Recognition of an Acinetobacter DUF2237 protein by a nanobody

A tyrosine stood at the end of a helical stretch, just before a valine and proline loop, in the target, a DUF2237 domain-containing protein from Acinetobacter. This site was approached with a nanobody of 116 residues.

Target sequence: MSFHPDPKINRLNVFGEPLASCCFDPITGYFRNGFCHTATTDLGQHTMCAQMTSEFLNFSQKVGNDLITPVPEVGFSGLQPGDFWCICVTRWVEAYQAGQAPPVKIHACHQAVLSYVPLNVLMDYAI

Starting binder: QVQLVESGGGLVQPRGSLRLSCAASGFTSSILLMSWYRQAPGKEREMVSTIFFVFPGTNYSDSVKGRFTISRDNAKNTVYLHMNSLKPEDTAVYYCNALTRGGNPWGQGTQVTVSS

Nothing here was made or assayed, and every structure and binding effect was a computed prediction. Residues were numbered sequentially along each chain, without an antibody numbering scheme. Each variant was built on the best design so far, the incumbent, and compared with it.

1. The first variant combined L32->I/T58->S, in CDR1 and CDR2. The starting binder had no reliable pose, so the old contacts were unknown. With these changes, predicted binding improved, and both were kept. I32 rested against target T90 and V93, while S58 made no lasting contact. The branched isoleucine plausibly suited that helix face, although neither change was tested alone.

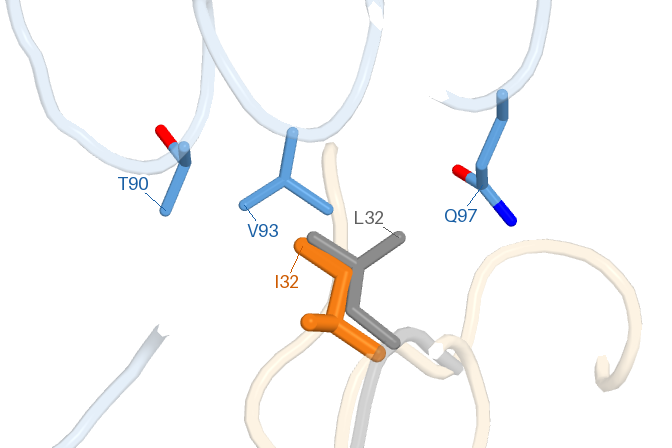
L32->I near target T90, V93 and Q97, with the old side chain gray, the new one orange and target residues blue. Here and below, any dashes link polar atoms that lie close in one sampled model; a bond that most other predictions lack is treated as absent in the text.

2. S35->G/F55->M altered a CDR1 serine without steady target contact and a CDR2 ring lying against target V93, Y96, V117, P118 and V121. Predicted affinity came out far behind the incumbent's, and no dependable pose remained. Flexible methionine may have filled that hydrophobic patch poorly, or glycine may have loosened the binder's fold.

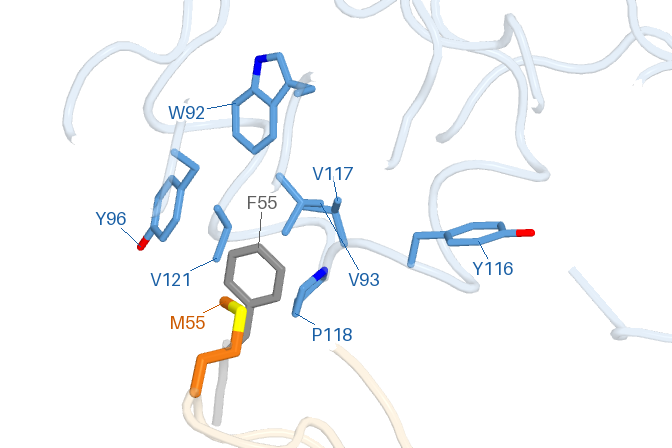
F55->M laid onto the earlier pose, among target V93, Y96, V117, P118 and V121.

3. L99->I changed a CDR3 leucine that touched target T90 and Y116. It was expected to raise affinity, and was carried forward. I99 retained only the Y116 contact, so the contacts did not explain the gain.

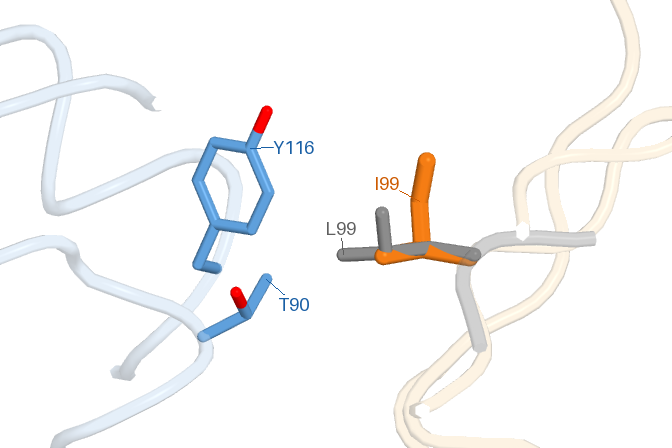
L99->I beside target T90 and Y116.

4. F55->Y/I99->Y placed tyrosines at the hydrophobic patch around target V93 and P118 and at the contact with target Y116. Modelled binding was severely impaired, and the binder could not be placed with confidence. A buried hydroxyl at 55 or excess bulk at 99 could have been responsible.

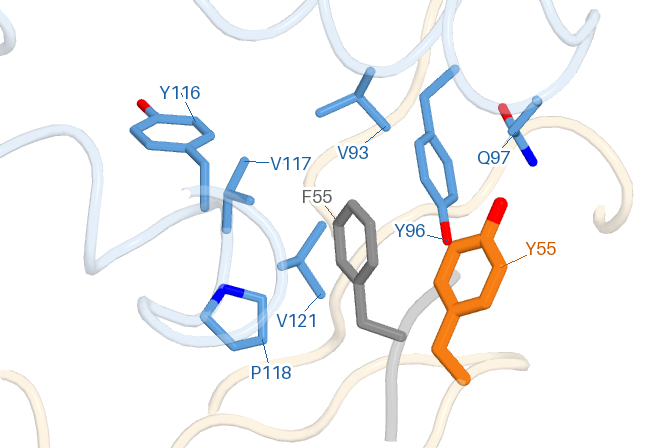
F55->Y laid onto the earlier pose, near target V93, Y96, V117 and P118.

5. I32->P/F55->S replaced the binder's contact with target T90 and V93 together with its ring on the hydrophobic patch. With this pair, predicted binding weakened sharply, leaving no credible pose. Serine offered little nonpolar surface and proline constrained the backbone, and either might have sufficed.

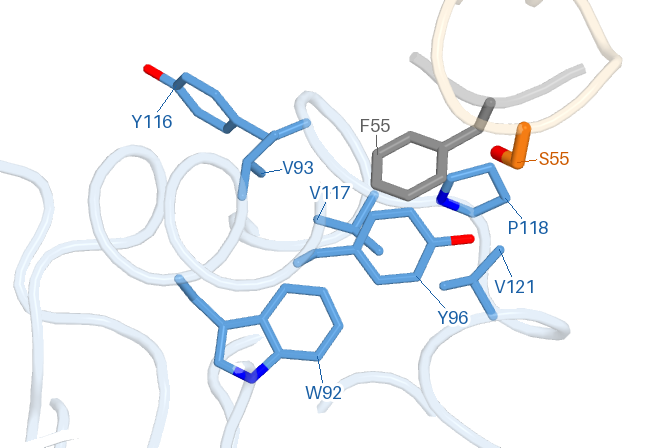
F55->S laid onto the earlier pose, facing target V93, Y96, P118 and V121.

6. V54->L lengthened a CDR2 side chain seated against target V93, Y96 and Q97. Computed affinity fell far behind the incumbent's, and the pose became uncertain. As leucine was also hydrophobic, size or branching was the likely cause.

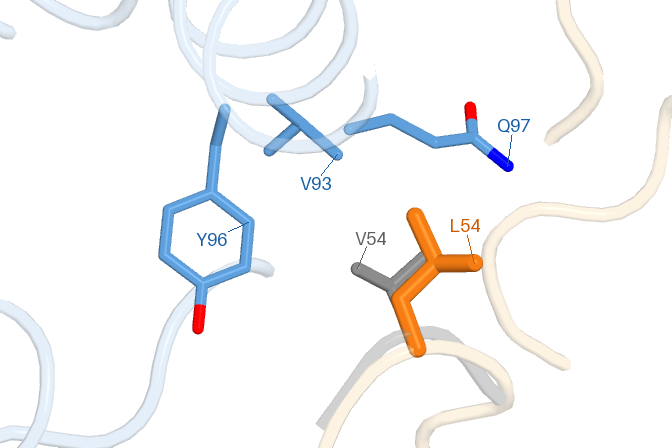
V54->L beside target V93, Y96 and Q97.

7. R101->K exchanged a CDR3 arginine that lay against target E94 and hydrogen-bonded to Q97. The change was expected to leave affinity about intact, and the incumbent stayed. Lysine kept the positive charge and the bond to Q97 but lost the E94 contact, which apparently mattered little.

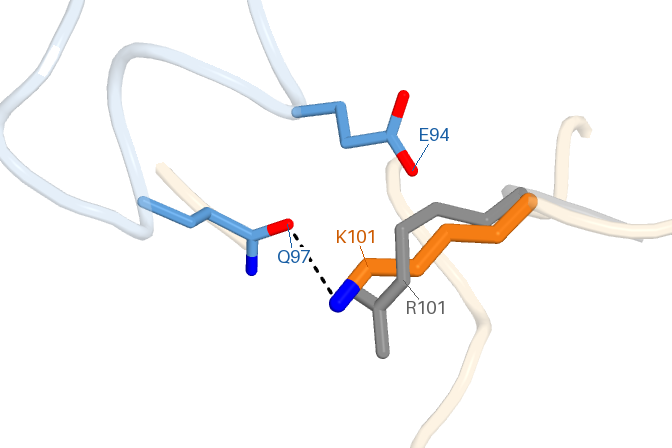
R101->K near target E94 and Q97.

8. L33->F/F52->V enlarged a CDR1 residue touching target Y116 and shrank a CDR2 residue covering target S115, Y116 and P118. Predicted binding was greatly impaired, with no trustworthy pose. Crowding at 33 and lost aromatic packing at 52 were both possible explanations.

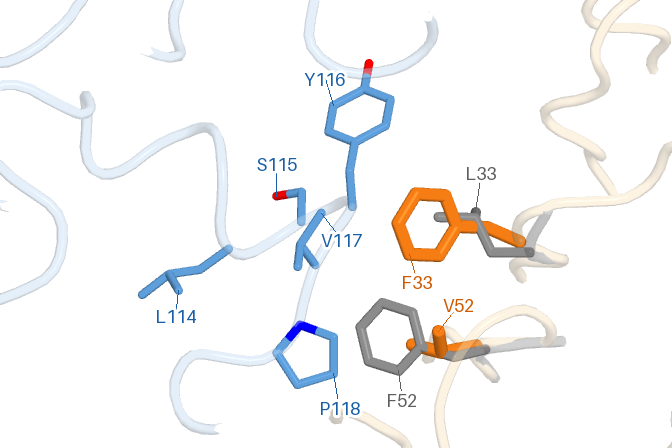
L33->F/F52->V laid onto the earlier pose, along target L114 to P118.

9. I32->N put an amide where isoleucine had met target T90 and V93. With this change alone, modelled binding weakened drastically and no reliable pose emerged. The two side chains were of similar size, which suggested that the position needed nonpolar character.

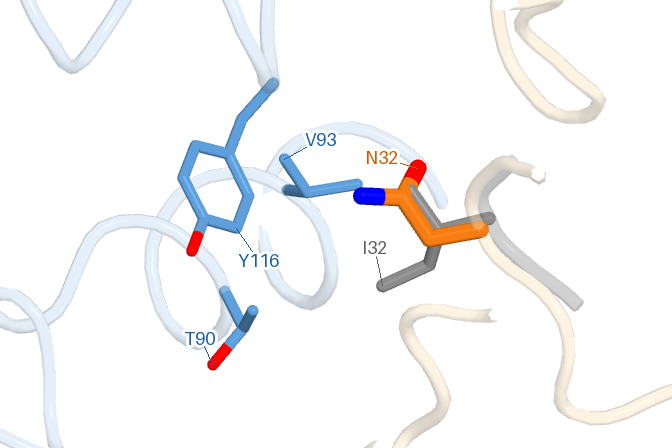
I32->N near target T90, V93 and Y116.

10. V54->W brought a large ring system to the valine's seat on target V93, Y96 and Q97. Predicted affinity came out far below the incumbent's, without a convincing pose. Taken with the leucine variant, this implied little room for anything larger than valine.

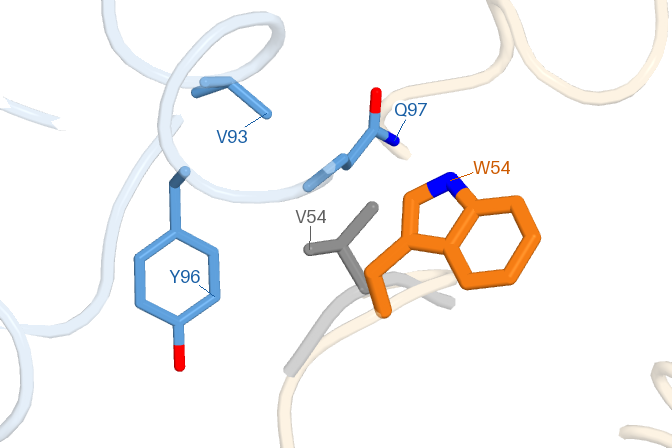
V54->W beside target V93, Y96 and Q97.

11. M34->I changed a CDR1 residue that had no steady contact with the target. It was expected to leave affinity essentially unchanged, and was not adopted. Isoleucine likewise stayed clear of the target, consistent with a position outside the interface.

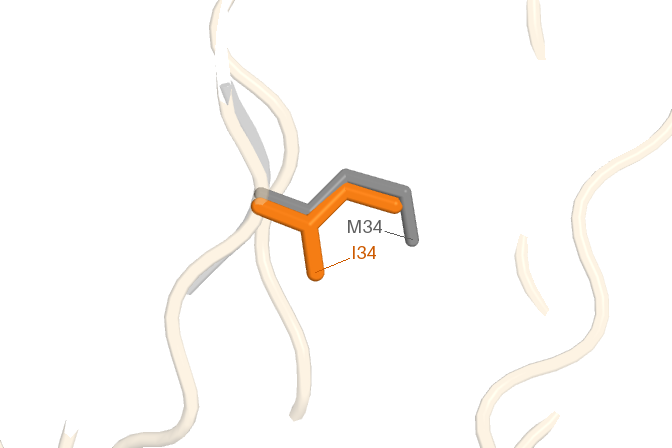
M34->I, with no target residue close enough to be drawn.

12. F55->L/I99->K altered the ring on the hydrophobic patch and the isoleucine against target Y116. Computed binding was impaired, though a pose survived. L55 reached target Y96, V117 and P118 but lost V93 and V121, and binder P56 took up contact with V121. K99 still touched Y116. Thinner coverage of the patch or the added charge may have caused the decline.

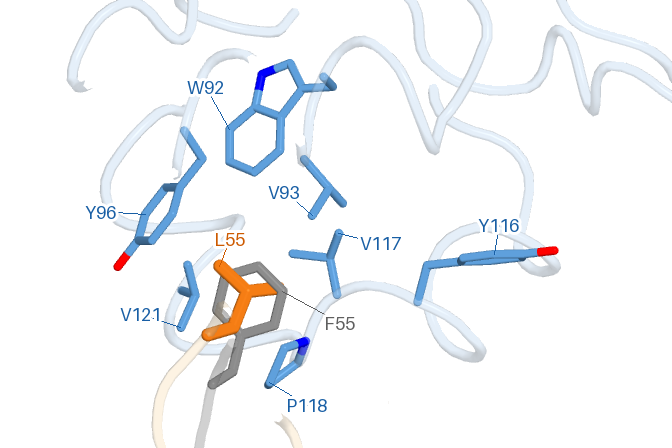
F55->L among target V93, Y96, V117, P118 and V121.

13. N59->Y enlarged a CDR2 residue that only grazed target L114. With this change, predicted binding weakened. The tyrosine found no stable contact, and so slight a difference at the interface left the decline unexplained.

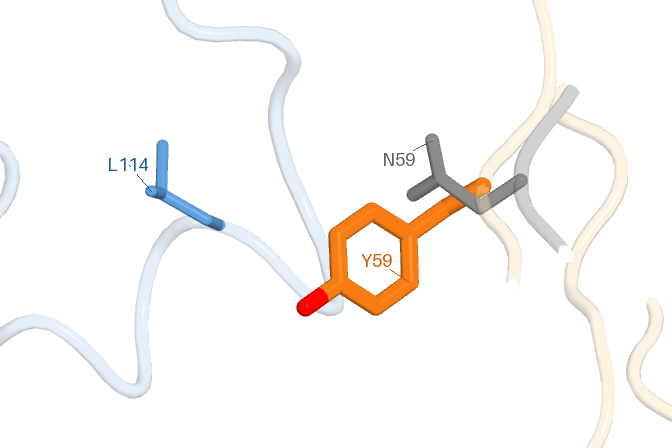
N59->Y near target L114.

14. P56->D/N104->E introduced acids at a CDR2 position brushing target P118 and a CDR3 position without steady contact. Predicted affinity came out about even with the incumbent's, and neither change was retained. D56 still brushed P118 and E104 remained free, so both charges probably stayed in solvent.

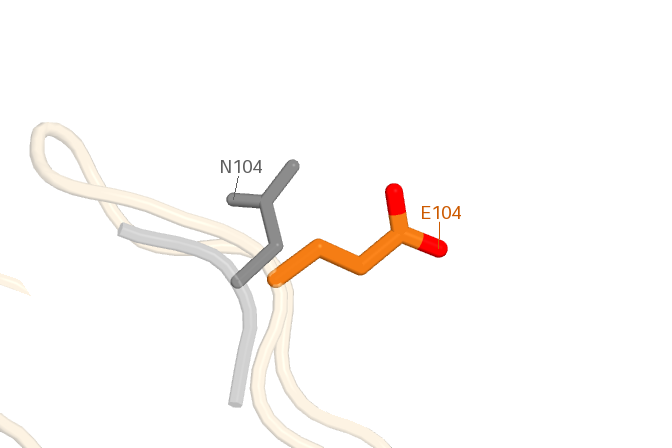
N104->E, with no target residue close enough to be drawn.

15. L33->P/I99->L changed two binder residues that both leaned on target Y116, returning 99 to its original leucine. The pair was expected to raise affinity greatly, and became the incumbent. P33 only skimmed target S115, while L99 reached P5, S115 and Y116, and binder I32 now met V93 and Y116. Proline may have reshaped CDR1 and let its neighbours close around the tyrosine. Since isoleucine had earlier outperformed leucine at 99, the preference there seemed to depend on context.

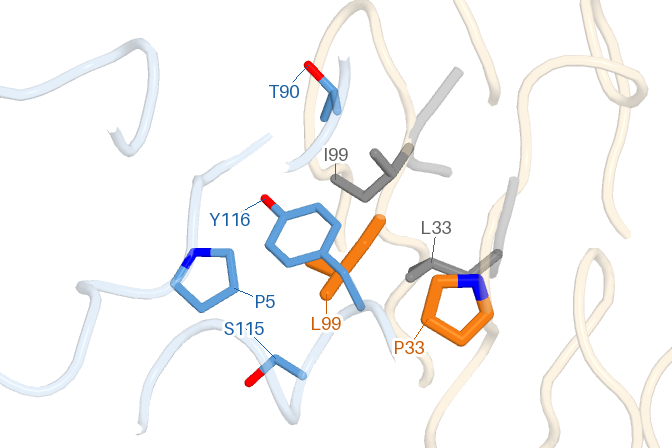
L33->P/I99->L near target P5, T90, S115 and Y116.

16. I32->F placed a ring where isoleucine bridged target V93 and Y116. Predicted binding was heavily impaired. The pose shifted, leaving F32 in only glancing contact with target T90. Binder P33 gained contact with Y116 and R101 bonded to T90, but F55 lost its contact with target W92. The ring was probably too bulky for the isoleucine's place.

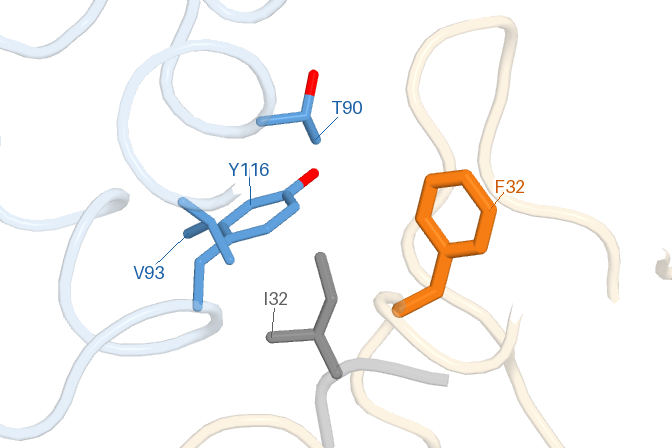
I32->F near target T90, V93 and Y116.

17. I32->F/M34->I paired the same replacement at target V93 and Y116 with a change at a noncontacting position. With both, modelled binding weakened steeply, and no secure pose was found. The earlier single changes pointed to phenylalanine as the main cause.

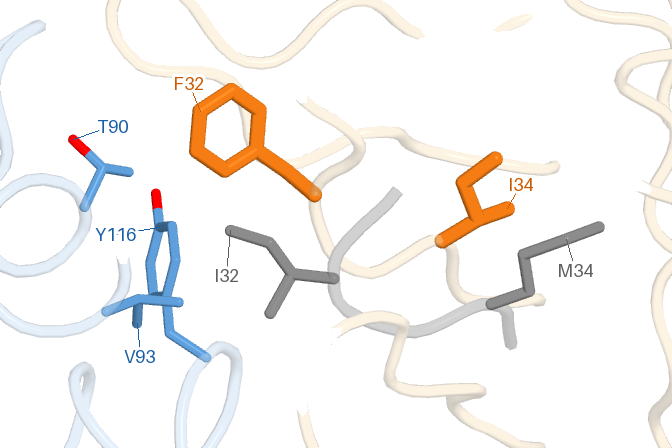
I32->F/M34->I, shown with target T90, V93 and Y116.

18. I32->F/L99->I changed the bridge between target V93 and Y116 along with the leucine touching target P5, S115 and Y116. Predicted affinity finished far behind the incumbent's, with no well-defined pose. Isoleucine at 99 evidently did not offset the ring at 32.

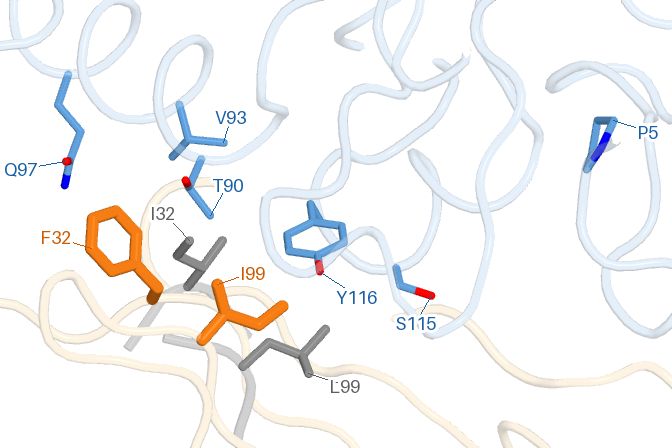
I32->F/L99->I near target P5, V93, S115 and Y116.

The best design was variant 15, which differed from the start by L32->I/L33->P/T58->S. Its predicted binding was far better than the starting binder's, and its interface was modelled with confidence.

Final binder: QVQLVESGGGLVQPRGSLRLSCAASGFTSSIIPMSWYRQAPGKEREMVSTIFFVFPGSNYSDSVKGRFTISRDNAKNTVYLHMNSLKPEDTAVYYCNALTRGGNPWGQGTQVTVSS

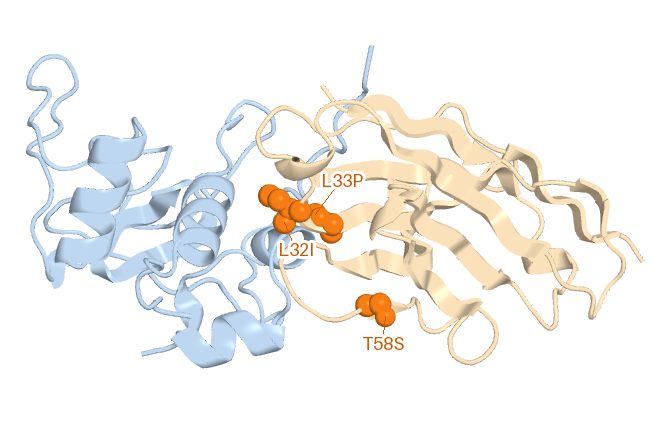
The final complex, with the target pale blue, the binder pale orange and side chains differing from the start as orange spheres.

The predictions favored a closely fitted, largely nonpolar interface. Target Y116 was surrounded by binder I32, F52 and L99, with F52 extending over target V117 and P118, and L99 joining framework W106 against target P5. Binder V54 sat on target V93, Y96 and Q97, while F55 spanned W92, V93, Y96, V117, P118 and V121.

The preferred side chains were compact, branched and hydrophobic at binder positions 32 and 54, and proline at 33 together with leucine at 99. Phenylalanine was best retained at 52 and 55, although its replacements were only tried alongside other changes. Isoleucine at 34, lysine at 101 and acids at 56 and 104 were tolerated. The predictions argued against an amide or aromatic ring at 32, added bulk at 54, and tyrosine at 59.